User: The target is an intradiol ring-cleavage dioxygenases domain-containing protein from Heteroconchia.

Target sequence: MSISYFILGCWLLNEVSAYQDRSCKPTSADILGPYYYPNVPRRRQICERDRAFHQQRHLLVEGRVMDETCRPLSGARIEVWQADADGHYLFKDMCRGHFYTQIRGNYAFLTLRPGKYSTDPTGRLFRPAHIHFRVVAPDHDILVTQMYFDGDSSLGVNDSCSTCSSDHPDLVVSTHEMCADESGKYCIDIAHFDLVLRRGSGVDVVKDVDDSLPELLDMAKEGK

Starting minibinder: MKIDGFDFSEIIFILILNLDDDGLLSPETERLLDSDDPEDREKLRKIFRAAFADYLERFVLGR

Structure prediction before any mutation:
């Protein structure tokens, strides 16, 4: 059982090695912020009650929720919240919702591009436009993060929130246009945002530095 | 894969948006999404066109 077994064994080892598990890096965490509220409506059109929803270009956000082996997570709960198109966080149901991933881990929701807003009394420092996410799946840590938009002048070092993760490339998305036809009359913007959860016991994975507290207090005062 | 100039990923999320808030994609729709059969691709194209027209009616045209 000489060379034949050796060759077969090498072939099997090479096939196993070439068939390695895929690796997906857990999505960067970000701060919760002061405007999270539980028990938001189950819906996929989260700004429909904003008057701007019928007057402005829509933003469709889509993606997949996955584990660290890049396997889709079906039935994951996603909560989203954002400022309205004018940069205001309204109480109750405005620009907030929750929904669940499909069998392939896909999600989609329809919104408006959130307005930028200032946390600076002089109006000179801005938060970049962003959408908050809280993502829950069985046997995984809860992910709390924010999605940002490429090209925003307030990203990173210019962010009025020095402890936010707007300098993390995995949180910054580009958008592309989808139009009903070649006329360009009916178009929406599409953002792709995948979410990778860390396996765990359901502990919230948020940015854990208390540096966010001054910003949270300021935003709570503004939101009243 | 493209249908009427749309990427496959764009097709699936328009279909998701056309669901009731508690809805799932049907098993037949899931089968069509995985099929390379030209007849199944034509069925999916018709479903997508109907879903996109419904999106326009409900959310863009205010009807």
């Amino acid at each position: 059982m000489s060379i034949s077994y050796f060759i077969l064994g090498c072939w099997l080892l090479n096939e196993v090695s070439a068939y390695q598990d895929r690796s997906c890096k857990p999505t960067s965490a970000d701060i919760l912020g002061p405007y999270y509220y539980p028990n938001v409506p189950r819906r996929r059109q989260i700004c429909e009650r904003d008057r701007a929803f019928h007057q402005q270009r829509h933003l469709l956000v889509e993606g997949r929720v996955m584990d660290e082996t890049c396997r889709p997570l079906s039935g994951a709960r996603i909560e989203v919240w954002q400022a309205d198109a004018d940069g205001h966080y309204l109480f109750k149901d405005m620009c907030r919702g929750h929904f669940y991933t499909q069998i392939r881990g896909n999600y989609a929701f329809l919104t408006l591009r959130p307005g930028k807003y200032s946390t600076d009394p002089t109006g000179r420092l801005f938060r970049p436009a962003h959408i908050h996410f809280r993502v829950v799946a069985p046997d995984h840590d809860i992910l709390v993060t924010q999605m940002y938009f490429d090209g925003d002048s307030s990203l990173g070092v210019n962010d009025s929130c020095s402890t936010c993760s707007s300098d993390h490339p995995d949180l910054v998305v580009s958008t592309h246009e989808m139009c009903a036809d070649e006329s360009g009359k009916y178009c929406i913007d599409i953002a792709h945002f995948d979410l990778v959860l860390r396996r765990g016991s359901g502990v919230d994975v948020v940015k854990d530095v208390d540096d966010s507290l001054p910003e949270l207090l300021d935003m709570a005062k503004e939101g009243k | 894969m493209k249908i009427d100039g749309f990427d496959f990923s764009e097709i699936i999320f328009i279909l998701i948006l056309n669901l009731d808030d508690d809805g799932l994609l049907s098993p037949e729709t899931e089968r069509l999404l995985d099929s390379d059969d030209p007849e199944d691709r034509e069925k999916l194209r018709k479903i997508f066109r109907a879903a996109f027209a419904d999106y326009l009616e409900r959310f863009v045209l205010g009807r």

Expert: The structures and binding outcomes here are all predictions, with no measured affinity behind them.

User: What does p.Ser9Arg do in the binder's first helix?

Expert: It is a predicted loss. Ser9 has no consistent partner on the target, and with arginine the binder cannot be placed reliably, so contacts offer no explanation. The starting sequence remains the working design.

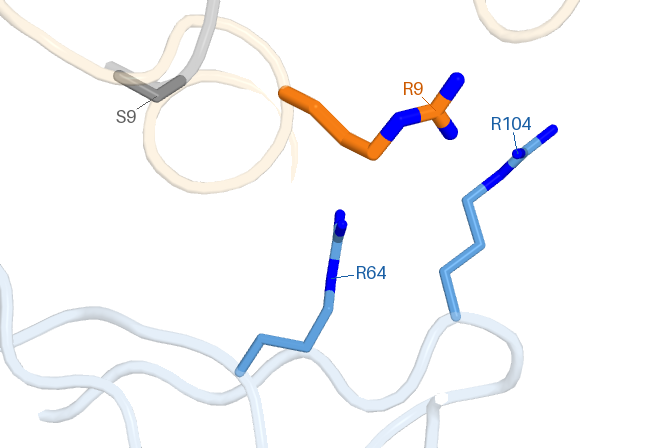
Mutation p.Ser9Arg, with the old side chain in gray, the new one in orange, and target Arg64 and Arg104 in blue. In every panel, a dashed line is a polar contact in that particular model; the text goes by what most predictions agree on, which may be fewer bonds.

User: What about p.Leu56Ile in the third helix?

Expert: This mutant is predicted to bind better and becomes the working design. Both side chains rest against target Tyr186, while binder Phe59 gains a backbone hydrogen bond to target His54. Isoleucine branches closer to the backbone, which may adjust how this end of the helix sits.

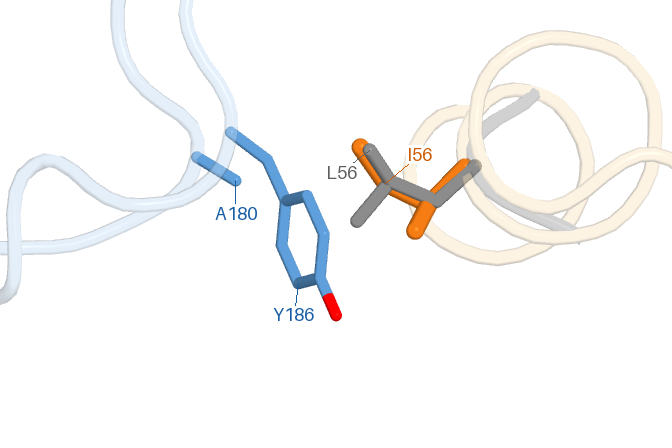
Mutation p.Leu56Ile with target Ala180 and Tyr186.

User: How does p.Ser9Arg fare with Ile56 in place?

Expert: It scores far below the working design and is dropped. Neither serine nor arginine holds a target contact, but the binder shifts. Its Phe13 leaves target Leu60 and Glu62 for Asn106, and its Glu10 leaves target Met178 and approaches the similarly negative Glu62. The cost may come from this displacement.

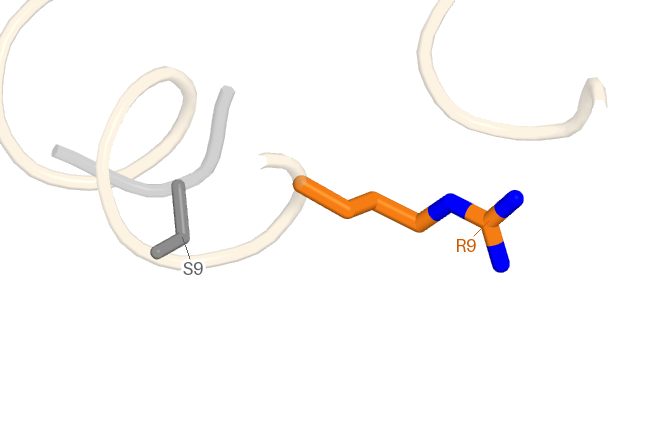
Mutation p.Ser9Arg, with no target residue near enough to show.

User: And p.Phe8Lys in the first helix?

Expert: That brings a predicted gain and is carried forward. Phe8 only grazes target Arg104, and lysine puts a positive charge near that positive residue. Such a pairing would normally be unfavorable, so the contacts do not explain the gain.

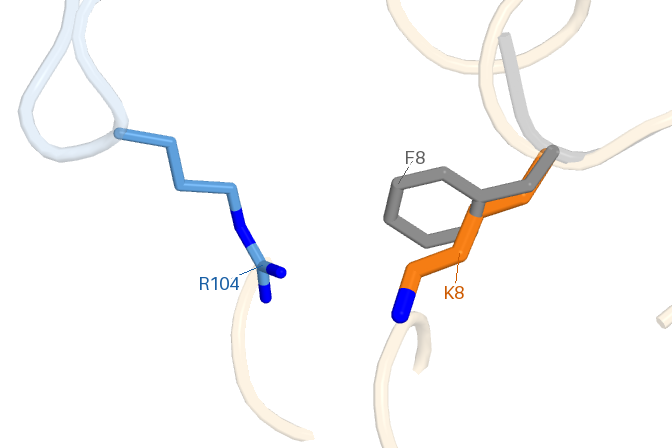
Mutation p.Phe8Lys beside target Arg104.

User: What happens with p.Leu61Trp, at the end of the third helix?

Expert: The mutant is predicted to bind far worse, so Leu61 stays. Leucine brushes target Tyr186, whereas tryptophan finds no lasting contact, and binder Arg49 loses its hydrogen bond to the backbone of target Ala180. The bulky ring may unsettle the helix's placement, though the local contact seems too light to explain so much.

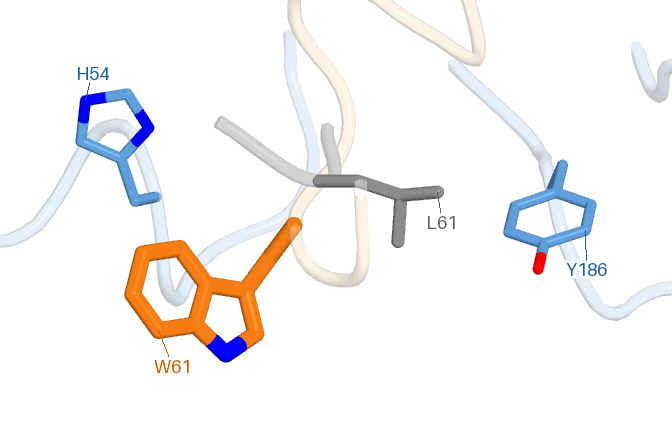
Mutation p.Leu61Trp with target His54 and Tyr186.

User: How about p.Leu17Phe in the first helix?

Expert: A large predicted loss rules it out. Leu17 nestles among target Leu60, Ala108, Phe109 and Leu110. Of these, phenylalanine keeps only Leu110, while also reaching target Gln45, and binder Tyr55 stops packing against target His58. This hydrophobic patch appears to accommodate a branched aliphatic chain more readily than a broad ring.

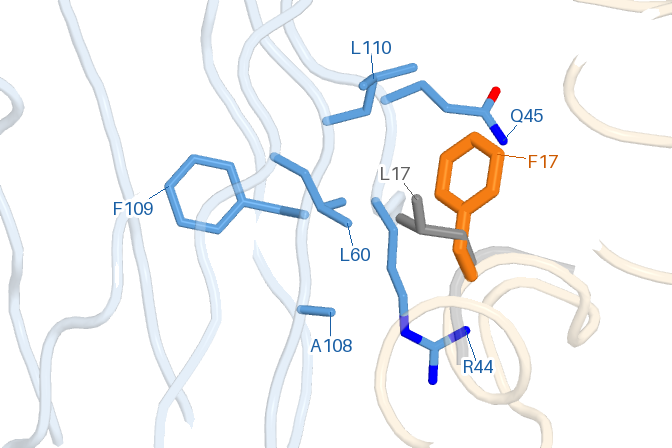
Mutation p.Leu17Phe with target Gln45, Leu60, Ala108, Phe109 and Leu110.

User: What does p.Leu19Met do in the loop after that helix?

Expert: It scores below the working design and is not kept. Leu19 skims target Arg44 and Gln102, while methionine lies against Gln102 and forms a backbone hydrogen bond to Arg44. Binder Ile16 and Asp21 also gain backbone bonds to Arg44, but Gly23 loses its own. The original loop arrangement may be worth more than the added bonds.

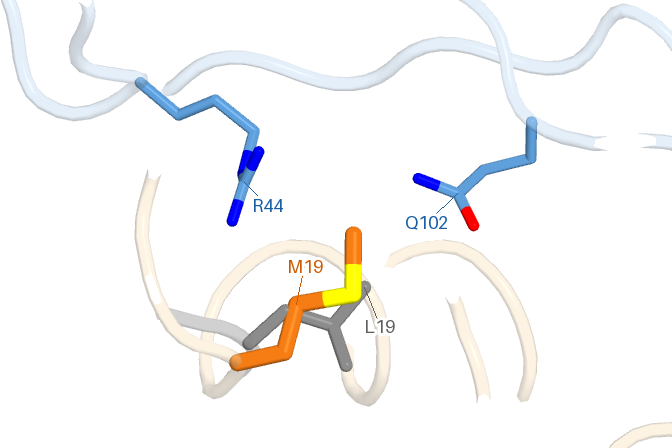
Mutation p.Leu19Met near target Arg44 and Gln102.

User: And p.Tyr55Ser in the third helix?

Expert: This mutant is predicted to bind much worse, and tyrosine is retained. Tyr55 hydrogen-bonds to target His58 and presses against His58, Leu110 and Ile188. Serine keeps none of this, and binder Phe59 loses its contacts with target Phe53 and His54. Serine has a hydroxyl too, but presumably lacks the reach and nonpolar surface that the ring supplies.

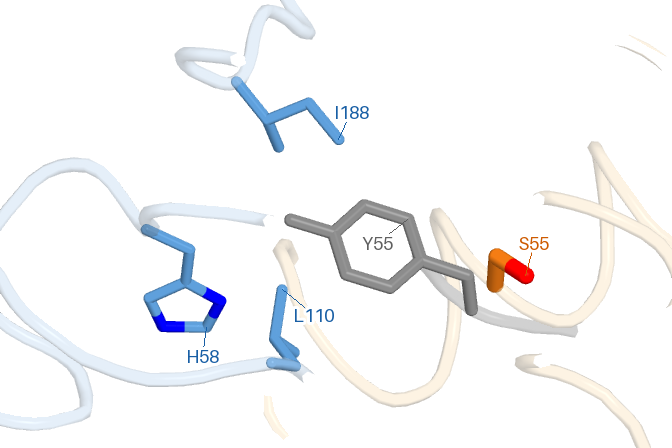
Mutation p.Tyr55Ser with target His58, Leu110 and Ile188.

User: What comes of p.Phe13Ala in the first helix?

Expert: It gives a large predicted gain and joins the working design. Phe13 contacts target Leu60, Glu62, Met178 and Ile190, while alanine retains just Leu60 and Glu62. Binder Phe6 now meets target Ile190, and binder Ser9 hydrogen-bonds to target Glu62. Some neighboring packing disappears, and binder Glu10 comes near Glu62's negative charge. A plausible reading is that the ring crowds the target's strands and a methyl group lets the helix settle.

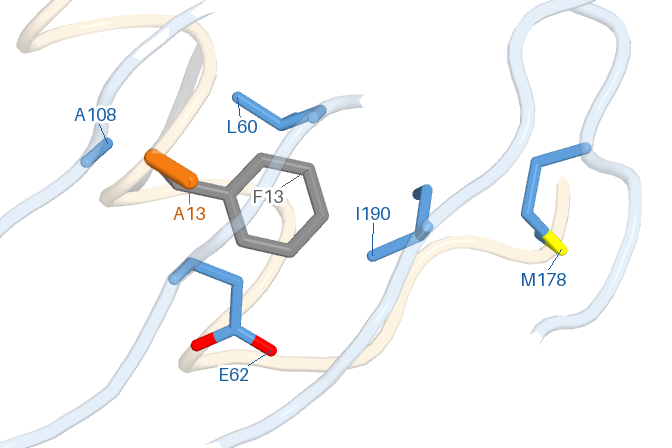
Mutation p.Phe13Ala with target Leu60, Glu62, Ala108, Met178 and Ile190.

User: How does p.Ser9Lys do on this background?

Expert: It scores about level with the working design, which keeps Ser9. Lysine trades serine's hydrogen bond to target Glu62 for packing against Glu62 and His192, and binder Glu10 no longer sits close to Glu62. These changes may roughly cancel.

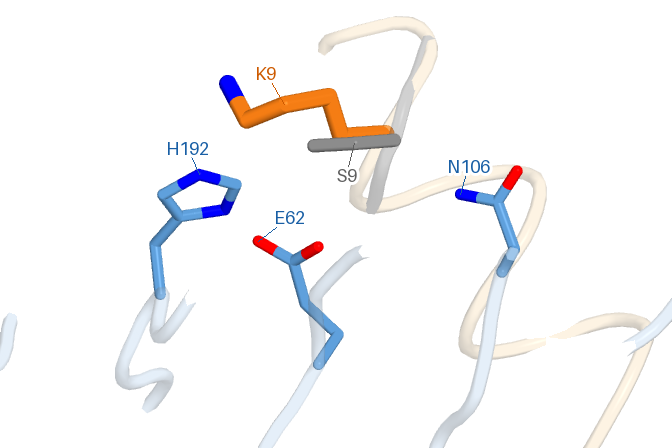
Mutation p.Ser9Lys with target Glu62, Asn106 and His192.

User: What about p.Lys8Ser next door?

Expert: Predicted binding is essentially unchanged, and Lys8 stays. Serine removes the positive charge near target Arg104 without making a contact itself, and binder Leu33 now leans on Arg104. Since serine does as well as lysine, the earlier gain here may owe more to removing phenylalanine than to adding a charge.

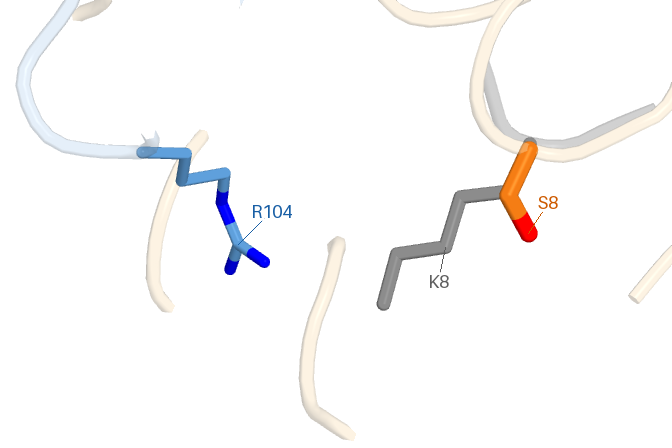
Mutation p.Lys8Ser beside target Arg104.

User: What does p.Ser9Arg do now that Lys8 and Ala13 are present?

Expert: There is no clear predicted gain or loss, so Ser9 remains. In place of serine's hydrogen bond, arginine forms salt bridges with target Glu62 and Asp194, hydrogen-bonds to His192, and lies against Arg64 and His192. The cost of desolvating and ordering a long charged chain may offset these contacts. Its earlier losses suggest that tolerance for arginine depends on the surrounding binder sequence.

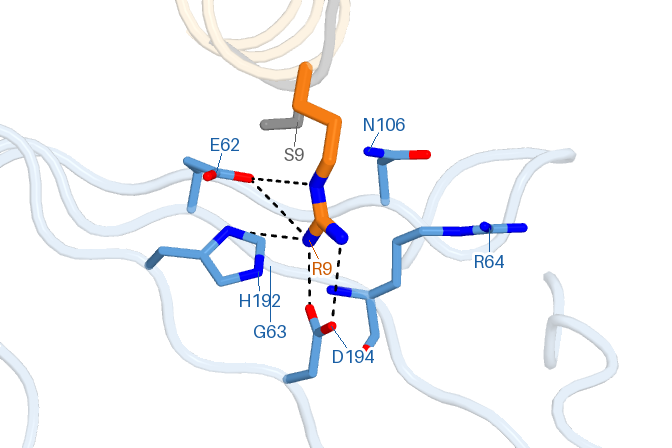
Mutation p.Ser9Arg with target Glu62, Arg64, His192 and Asp194.

User: And p.Leu17Ile?

Expert: The mutant is predicted to bind about equally well and is not adopted. Isoleucine keeps leucine's contacts with target Leu60 and Phe109, exchanges Leu110 for Ala108, and adds a backbone hydrogen bond to Gln45. This fits the idea that the patch suits an aliphatic chain of leucine's size.

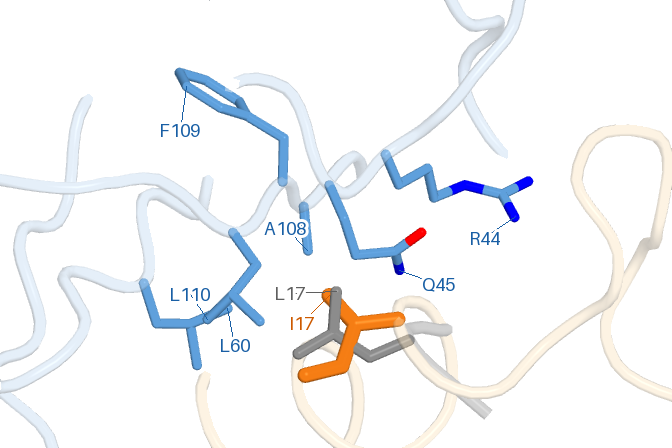
Mutation p.Leu17Ile with target Gln45, Leu60, Ala108, Phe109 and Leu110.

User: How does p.Phe59Leu fare in the third helix?

Expert: It scores on a par with the working design, so Phe59 is kept. Leucine preserves the contacts with target Gln45 and Leu110 but gives up Phe53, suggesting that the pairing of aromatic rings is dispensable.

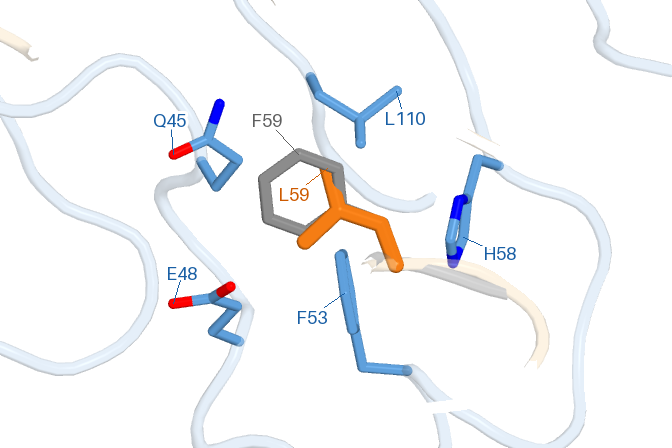
Mutation p.Phe59Leu with target Gln45, Phe53 and Leu110.

User: What happens with p.Ile16His in the first helix?

Expert: The predicted loss is large, and Ile16 stays. Isoleucine fits among target Arg44, Gln102, Asn106, Tyr107 and Ala108. Histidine still meets Gln102, hydrogen-bonds to Asn106 and makes a backbone bond to Arg44, but loses the remaining packing. Binder Gly23 also loses its backbone bonds to target Arg44 and Gln102. The flat, polar ring probably fills this site poorly and disturbs the adjacent loop.

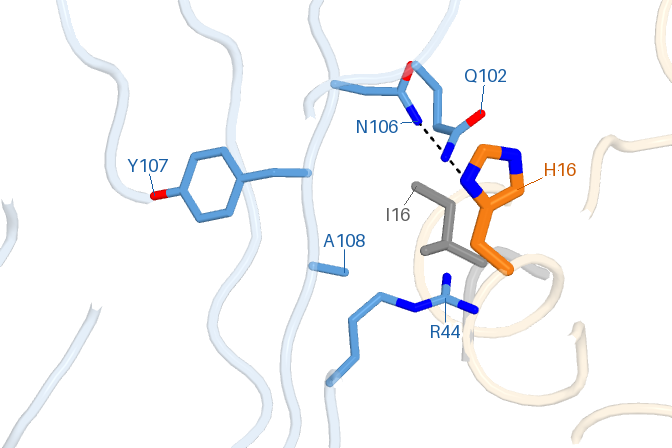
Mutation p.Ile16His with target Arg44, Gln102, Asn106, Tyr107 and Ala108.

User: Which design comes out best overall?

Expert: The one combining p.Phe8Lys, p.Phe13Ala and p.Leu56Ile. It is predicted to bind far better than the start, with a confidently modelled interface.

Final sequence: MKIDGFDKSEIIAILILNLDDDGLLSPETERLLDSDDPEDREKLRKIFRAAFADYIERFVLGR

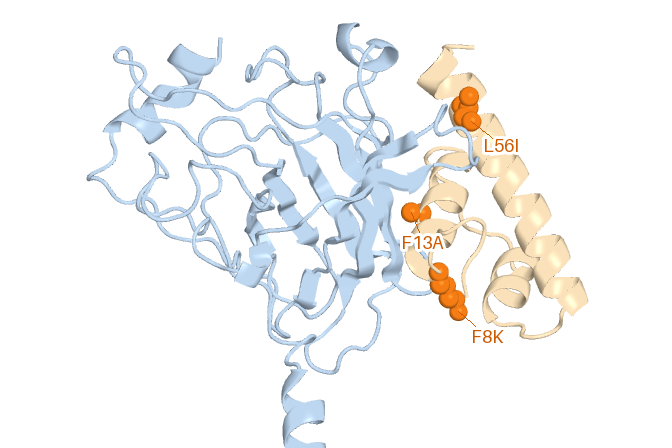
The final complex, with the target in pale blue, the binder in pale orange, and the side chains from p.Phe8Lys, p.Phe13Ala and p.Leu56Ile as orange spheres.

User: What does this target want from a binder?

Expert: The predictions favor a first helix that meets the target's strands with a small residue at position 13, isoleucine at 16, and leucine or isoleucine at 17. In the third helix, they favor Tyr55 against target His58, Leu110 and Ile188, Ile56 against target Tyr186, and phenylalanine or leucine at 59.

The modelled interface also includes backbone hydrogen bonds from the binder's loop to target Arg42, Arg44 and Gln102, and salt bridges from binder Glu30 and Asp34 to target Arg104, though no mutation tests those binder residues directly. In the final design, position 8 accepts lysine or serine, and 9 accepts serine, lysine or arginine.

The predictions disfavor phenylalanine at binder positions 8, 13 and 17, histidine at 16, methionine at 19, serine at 55 and tryptophan at 61, as well as arginine at 9 while Phe8 and Phe13 are present. Overall, side chains that fit the available space appear to matter more than extra polar contacts.